The target is an archaeal DUF2203 domain-containing protein: MTRVYFSVQEANDLIKKIKPQVDKLFELNEQLHLLDNTKIEFDDDSTKSFLLEVELNKNFHEKNVELYTLLGDLIEQGCIVRDLDKMEINFYSKHDKKEILLCWKPSEEQILYWHYLGEDPEKKKSVKQLREEKIDALKKLV

The starting nanobody, numbered sequentially along its chain, is: QVQLQESGGGLVQAGGSLRLSCAASGNISIPLEMGWYRQAPGKEREFVAAINVFLNADYADSVKGRFTISRDNAKNTVYLQMNSLKPEDTAVYYCASGFGDYWGQGTQVTVSS

Co-folded model of the target and the binder:
């Protein structure tokens, strides 16, 4: 399967389009954590208590289906979701013939950082240094 | 918090095979991506293979056709089947999740000629 590589500009164009989907993805994840961490103790044997428990389980599974459907759609568009709890989206790109990850958090309006594939994510670098080398590489493709 | 435990490394002759395992534990969430990286002495750590929850796999060009990554979501375990091993595959192999957010301690793979 061929990887899809993005320039910084291509990734910036895409995140404007997908931001509502990404916001929904992380919202669903938060809702699932809330449901999972909520332990409701039913101390009565009523049918009402049983039916409420069934309804909560139904809601939990419906949200999981929605979350993984949305995750699948984002992955098909070239998004990398590192960890649902990190609220970060990445994109494959290239720098100096090596594979890199462009890093975007939904709270940011554009791609600000990158790092080499397999490198410590704490070693993020600014995308400003990529601009001139990307322009040179793109001129060669045309 | 995610803890990663590798196993299956060892010494093998060129042309042989090994199967690495990495079990994830800790948080109840299934890791969305798990993968393998390797580091030979004096070299930078490099990507080997990764697999997501939908079982889409990706490989470094140097291992395509020889290595196969798989995962068992029920066990939160990822496997790396390494066939047709070469001396240049000698390295410490690290399991990783989240594209390097979490790392195992590594397992040595040594391929003798």
């Amino acid at each position: 399967m061929t990887r899809v590589y993005f320039s910084v500009q291509e990734a910036n164009d895409l995140i404007k389009k997908i931001k509502p989907q990404v916001d929904k993805l992380f919202e669903l994840n938060e809702q699932l954590h809330l449901l999972d961490n909520t332990k409701i103790e039913f101390d009565d044997d009523s049918t009402k208590s049983f039916l409420l428990e069934v309804e909560l389980n139904k809601n939990f599974h419906e949200k999981n289906v929605e979350l993984y459907t949305l995750l699948g759609d984002l992955i098909e568009q070239g998004c990398i979701v590192r960890d649902l709890d990190k609220m970060e989206i990445n994109f494959y790109s290239k720098h100096d013939k090596k594979e890199i990850l462009l890093c975007w958090k939904p709270s940011e309006e554009q791609i600000l950082y990158w790092h080499y594939l397999g490198e410590d994510p704490e070693k993020k670098k600014s995308v400003k240094q990529l601009r001139e080398e990307k322009i040179d590489a793109l001129k060669k493709l045309v | 918090q995610v803890q990663l435990q590798e196993s299956g490394g060892g010494l093998v002759q060129a042309g042989g095979s090994l199967r690495l395992s990495c079990a994830a534990s800790g948080n109840i969430s299934i890791p969305l991506e798990m993968g393998w990286y390797r580091q030979a002495p004096g070299k930078e750590r490099e990507f080997v293979a990764a697999i997501n929850v939908f079982l889409n796999a990706d490989y470094a060009d140097s291992v395509k056709g020889r290595f196969t990554i798989s995962r068992d979501n029920a066990k939160n375990t990822v496997y790396l089947q390494m066939n047709s091993l070469k001396p240049e595959d000698t390295a410490v192999y690290y399991c990783a999740s989240g594209f390097g957010d979490y790392w195992g301690q590594g397992t040595q793979v040594t391929v003798s000629s």

Every structure and change in binding described here is predicted, not measured.

## Step 1: F99N and G100R

Together, the CDR3 substitutions F99N and G100R are predicted to impair binding severely. In the starting design, the binder's Phe99 rests against the target's Ile80, Arg82, Leu101 and Leu117, while Gly100 only grazes Pro121. The variant has no reliable docked position, so its contacts cannot be read. Asparagine may be too short and polar for that largely hydrophobic patch, or arginine too bulky for a glycine site, and the pair cannot tell us which. The starting design remains the incumbent, the best so far.

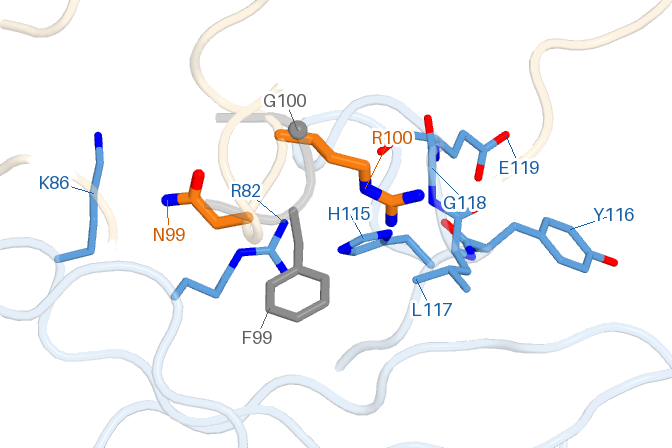
F99N and G100R laid onto the earlier design's pose near target Arg82 and Leu117, with old side chains gray, new ones orange and target residues blue. Here and below, any dashes link polar atoms that lie close in one sampled model; the text goes by what most predictions agree on, which may be fewer bonds.

## Step 2: I28G

The substitution I28G in CDR1 is predicted to leave binding essentially unchanged. Ile28 only brushes the target's Asp36, and glycine makes no consistent contact, so the side chain seems to contribute little. A salt bridge appears elsewhere, between framework Glu44 and target Lys98, without a net benefit. The incumbent stays.

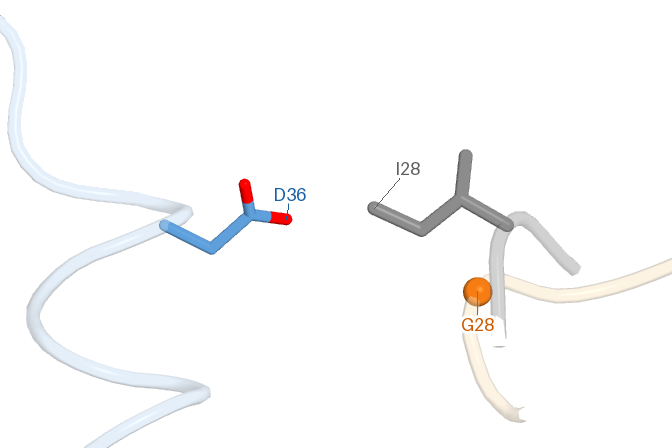
I28G beside the target's Asp36.

## Step 3: G98I

With G98I in CDR3, the nanobody is expected to be a much weaker binder. Gly98 hydrogen-bonds through its backbone to the target's Arg82, whereas the isoleucine variant finds no convincing pose. A hydrophobic side chain that branches close to the backbone may distort the loop, and it offers no polar group to the arginine. Gly98 is retained.

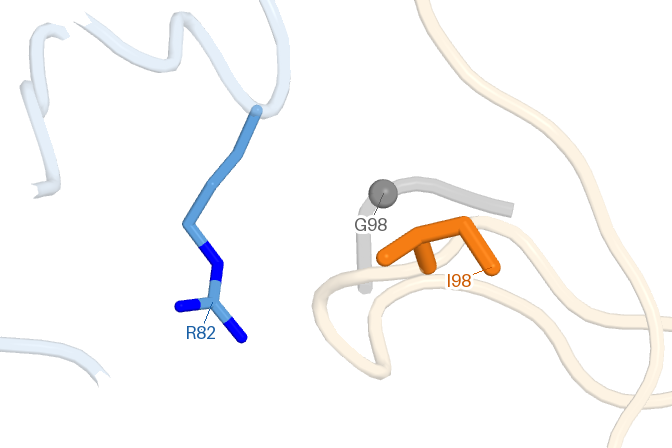
G98I laid onto the earlier design's pose, next to target Arg82.

## Step 4: D101S

D101S, further along CDR3, is predicted to improve binding. Asp101 forms a salt bridge with the target's Arg82, but it also lies close to the negatively charged Asp83. Serine gives up both the attraction and the repulsion, making only light contact with Arg82 and Pro121. My inference is that the salt bridge does not repay the cost of holding two carboxylates near each other. This variant becomes the incumbent.

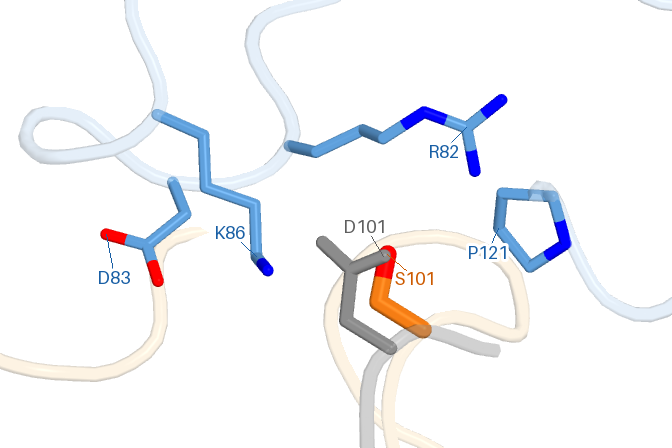
D101S among target Arg82, Asp83, Lys86 and Pro121.

## Step 5: F99Q and S101A

Combining F99Q with S101A is predicted to weaken binding. The incumbent's Phe99 lies against target Ile80 and Arg82. Glutamine keeps Ile80, reaches Leu101 and Leu117, and makes a main-chain hydrogen bond with Gly118, but no longer packs against Arg82. Ala101 settles against the target's Pro121. The new contacts may not make up for placing an amide on a hydrophobic surface, although losing the serine hydroxyl could also matter. Neither substitution is kept.

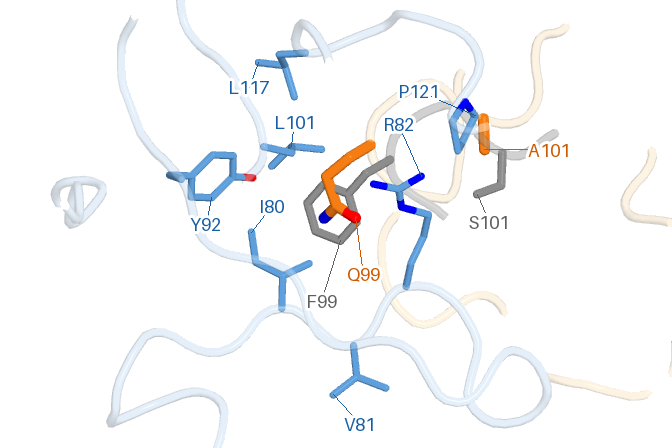
F99Q and S101A with target Ile80, Arg82, Leu101, Leu117 and Pro121.

## Step 6: F99R

On its own, F99R is predicted to diminish binding sharply. Phenylalanine's packing against target Ile80 and Arg82 gives way to a complex with no dependable pose. The likely trouble is a positive charge pushed onto a nonpolar patch, right beside the target's own arginine. Phe99 stays.

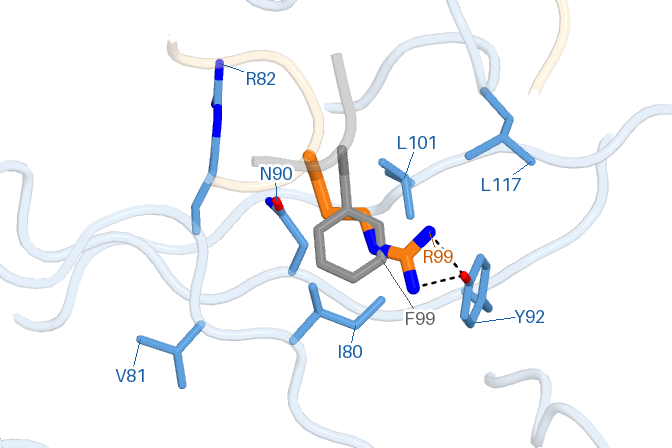
F99R near target Ile80, Arg82, Tyr92 and Leu101.

## Step 7: F99Y

F99Y is expected to bind about as well as the incumbent. Tyrosine meets the target's Ile80 and Arg82 just as phenylalanine does. The ring presumably supplies the useful surface, with the hydroxyl tolerated but adding nothing evident. The incumbent is unchanged.

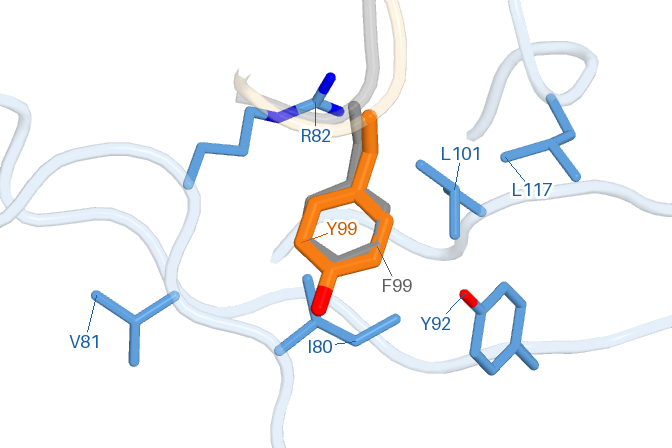
F99Y against target Ile80 and Arg82.

## Step 8: S29F and G100T

The pairing of S29F in CDR1 with G100T in CDR3 is predicted to impair binding heavily. Ser29 has no persistent contact, whereas phenylalanine packs against the target's Asn29, Leu32 and Leu84, and the binder's Ile28 now meets target His33. Thr100 trades glycine's faint contacts with target Glu119 and Pro121 for an equally faint one with Gly118.

Meanwhile, Phe54 in CDR2 loses its contact with target Tyr68. The added bulk may shift the nanobody, gaining surface in one place at the expense of fit in another, but the blame cannot be divided between the substitutions. Both are dropped.

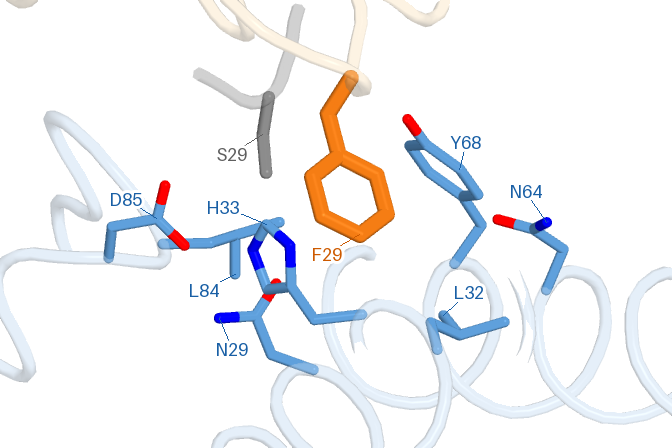
S29F beside target Asn29, Leu32, His33 and Leu84.

## Step 9: G98N

G98N is predicted to strengthen binding. Asparagine preserves glycine's backbone hydrogen bond to the target's Arg82, and adds hydrogen bonds to the Arg82 main chain and to Asp83. Set beside the isoleucine of step 3, this suggests that the position has room for a side chain of suitable shape and polarity. A small amide can pair with the target strand and its carboxylate without bringing a charge. Asn98 joins Ser101 in the new incumbent.

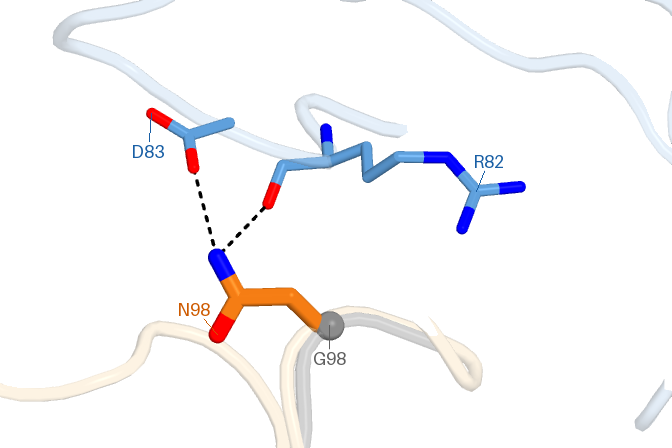
G98N with target Arg82 and Asp83.

## Step 10: N56Q and A57P

The CDR2 substitutions N56Q and A57P together are predicted to boost binding. Gln56 lies against the target's Met1, as Asn56 does. Where Ala57 hardly reaches Met1, Pro57 forms a backbone-to-backbone hydrogen bond with it. Proline has no amide hydrogen to donate, so it must act through its carbonyl, which the rigid ring may help to orient. Neither substitution is tested alone, so the credit is shared, and both are carried forward.

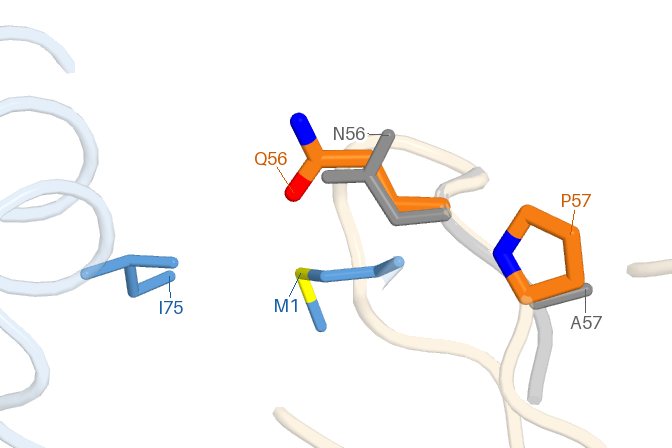
N56Q and A57P near target Met1 and Ile75.

## Step 11: G100T

Made alone, G100T is expected to yield a weaker binder. Gly100 skims the target's Arg82 and the loop from Glu119 to Pro121. Threonine packs against Gly118 and hydrogen-bonds to the Glu119 backbone, but the binder's Asn98 loses its backbone bond to Arg82, and framework Phe47 comes away from target Leu117. Glycine probably allows CDR3 a shape that serves its neighbors, which would also fit steps 1 and 8. The incumbent keeps it.

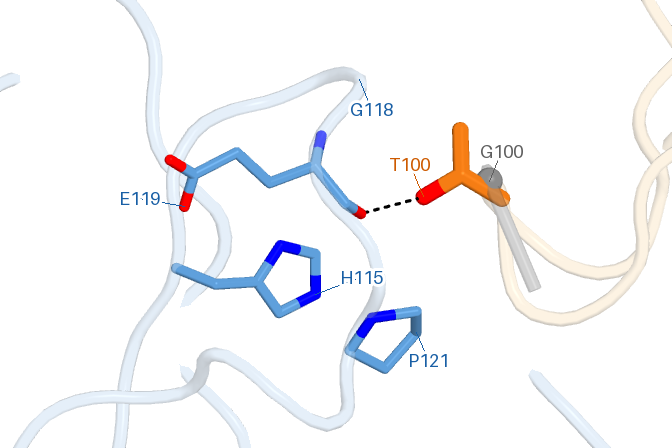
G100T beside target Gly118, Glu119 and Pro121.

## Step 12: S29G

S29G is predicted to make little difference to binding. The binder's Ser29 has only a glancing contact with target His33, and glycine has no lasting one. In this design the hydroxyl appears dispensable, but removing it brings no advantage, and the serine stays.

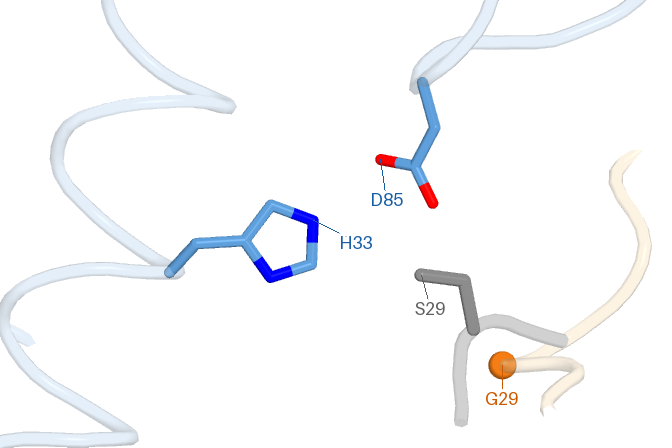
S29G near target His33 and Asp85.

## Step 13: S29T and F54W

S29T and F54W in combination are predicted to weaken binding greatly. Thr29 loses serine's slight contact with target His33, which the binder's Ile28 now packs against. Trp54 covers the same helical face as Phe54, made of target Tyr68, Leu71, Gly72 and Ile75. In CDR3, Asn98 gains packing against Arg82 but loses its hydrogen bond to Asp83.

These modest changes do not readily explain so large a loss. The bigger indole could nudge the nanobody out of position, though branching at residue 29 is also a candidate. The incumbent stands.

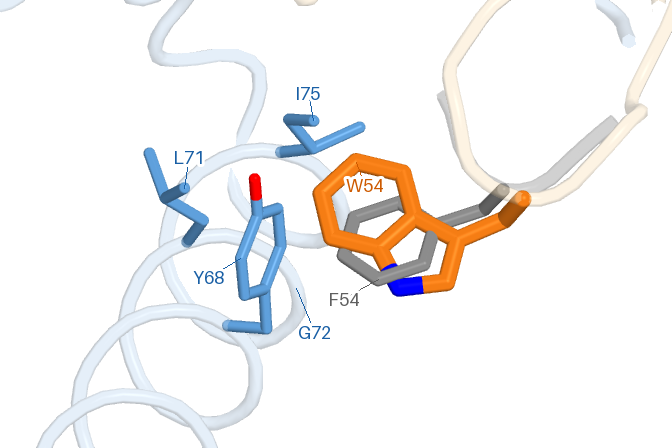
F54W against target Tyr68, Leu71, Gly72 and Ile75.

## Step 14: I28G and F99M

With I28G and F99M together, the design is expected to be a stronger binder. Met99 keeps phenylalanine's contacts with target Ile80, Arg82 and Leu101, along with the backbone hydrogen bond to Arg82, and also reaches Tyr92. A flexible, nonpolar chain may follow this surface more closely than a ring can.

In CDR1, Ile28 has no stable contact and Gly28 only just reaches target Asp85, but neighboring Ser29 now packs against Leu84 and hydrogen-bonds to Asp85 through both backbone and side chain. Glycine may free the loop to settle there. Ser101, meanwhile, loses a hydrogen bond to Arg82. I28G is neutral in step 2, but in a different background, so methionine cannot take sole credit. Both substitutions enter the incumbent.

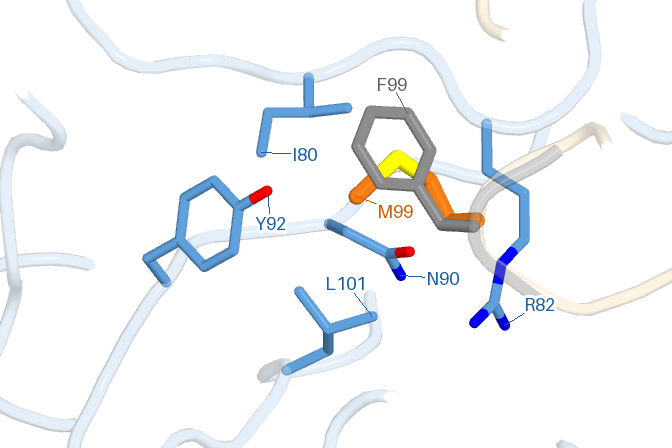
F99M among target Ile80, Arg82, Tyr92 and Leu101.

## Step 15: S101G

S101G is predicted to diminish binding drastically. Ser101 only skirts the target's Arg82, Glu88 and Pro121, yet without it the model cannot place the nanobody with any confidence. Such light contacts do not account for the result. A second glycine directly after Gly100 may leave CDR3 too flexible, so the serine is retained.

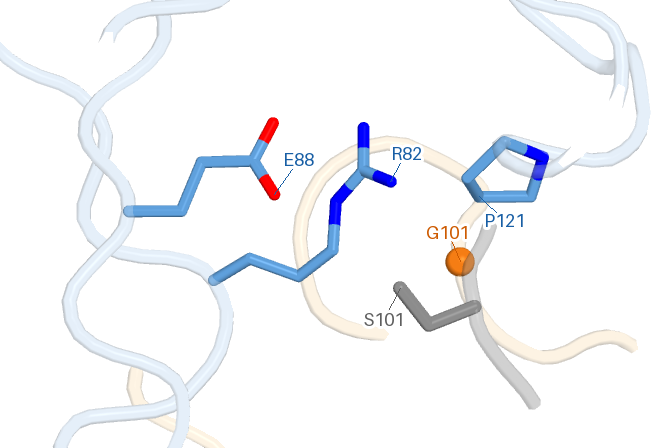
S101G near target Arg82, Glu88 and Pro121.

## What the target wants

The best design is the incumbent from step 14, carrying I28G, N56Q, A57P, G98N, F99M and D101S. It has a confidently modelled interface and is predicted to bind far more strongly than the starting nanobody.

Its sequence is: QVQLQESGGGLVQAGGSLRLSCAASGNGSIPLEMGWYRQAPGKEREFVAAINVFLQPDYADSVKGRFTISRDNAKNTVYLQMNSLKPEDTAVYYCASNMGSYWGQGTQVTVSS

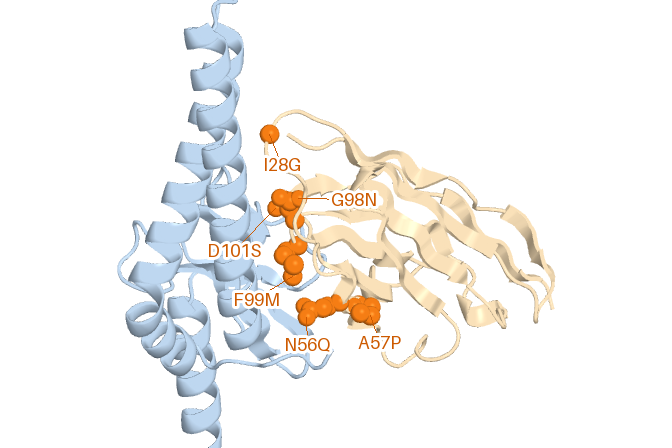
The final complex, with the target pale blue, the binder pale orange and side chains that differ from the start as orange spheres.

The predictions favor a CDR3 fitted closely to the target strand around Arg82. That means a small amide at binder position 98 to hydrogen-bond with Arg82 and Asp83, and methionine or an aromatic ring at 99 to cover Ile80 and its neighbors. Glycine is preferred at 100, and a small, uncharged serine at 101.

A hydrophobic contact lies alongside, with binder Phe54 on the target helix from Tyr68 to Ile75 and binder Leu32 against Leu71, Val81 and Leu84. The predictions also favor Gln56 and Pro57 as a pair near the target's N-terminus, and a small residue at 29, where serine can reach target Asp85 in the design with Gly28. The binder's Asp58 and Glu44 form salt bridges with target Arg3 and Lys98, while framework Tyr37, Phe47 and Trp103 cover the target's Leu117–Gly118 loop. These last contacts, like those of binder Leu32, are never probed by substitution.

The predictions argue against isoleucine at 98, arginine at 99, threonine at 100, and aspartate or glycine at 101. Amides at 99, larger residues at 29 and tryptophan at 54 are also suspect, though each appears only in combination. Above all, the models favor new contacts that leave the existing fit around Arg82 and the target helix intact.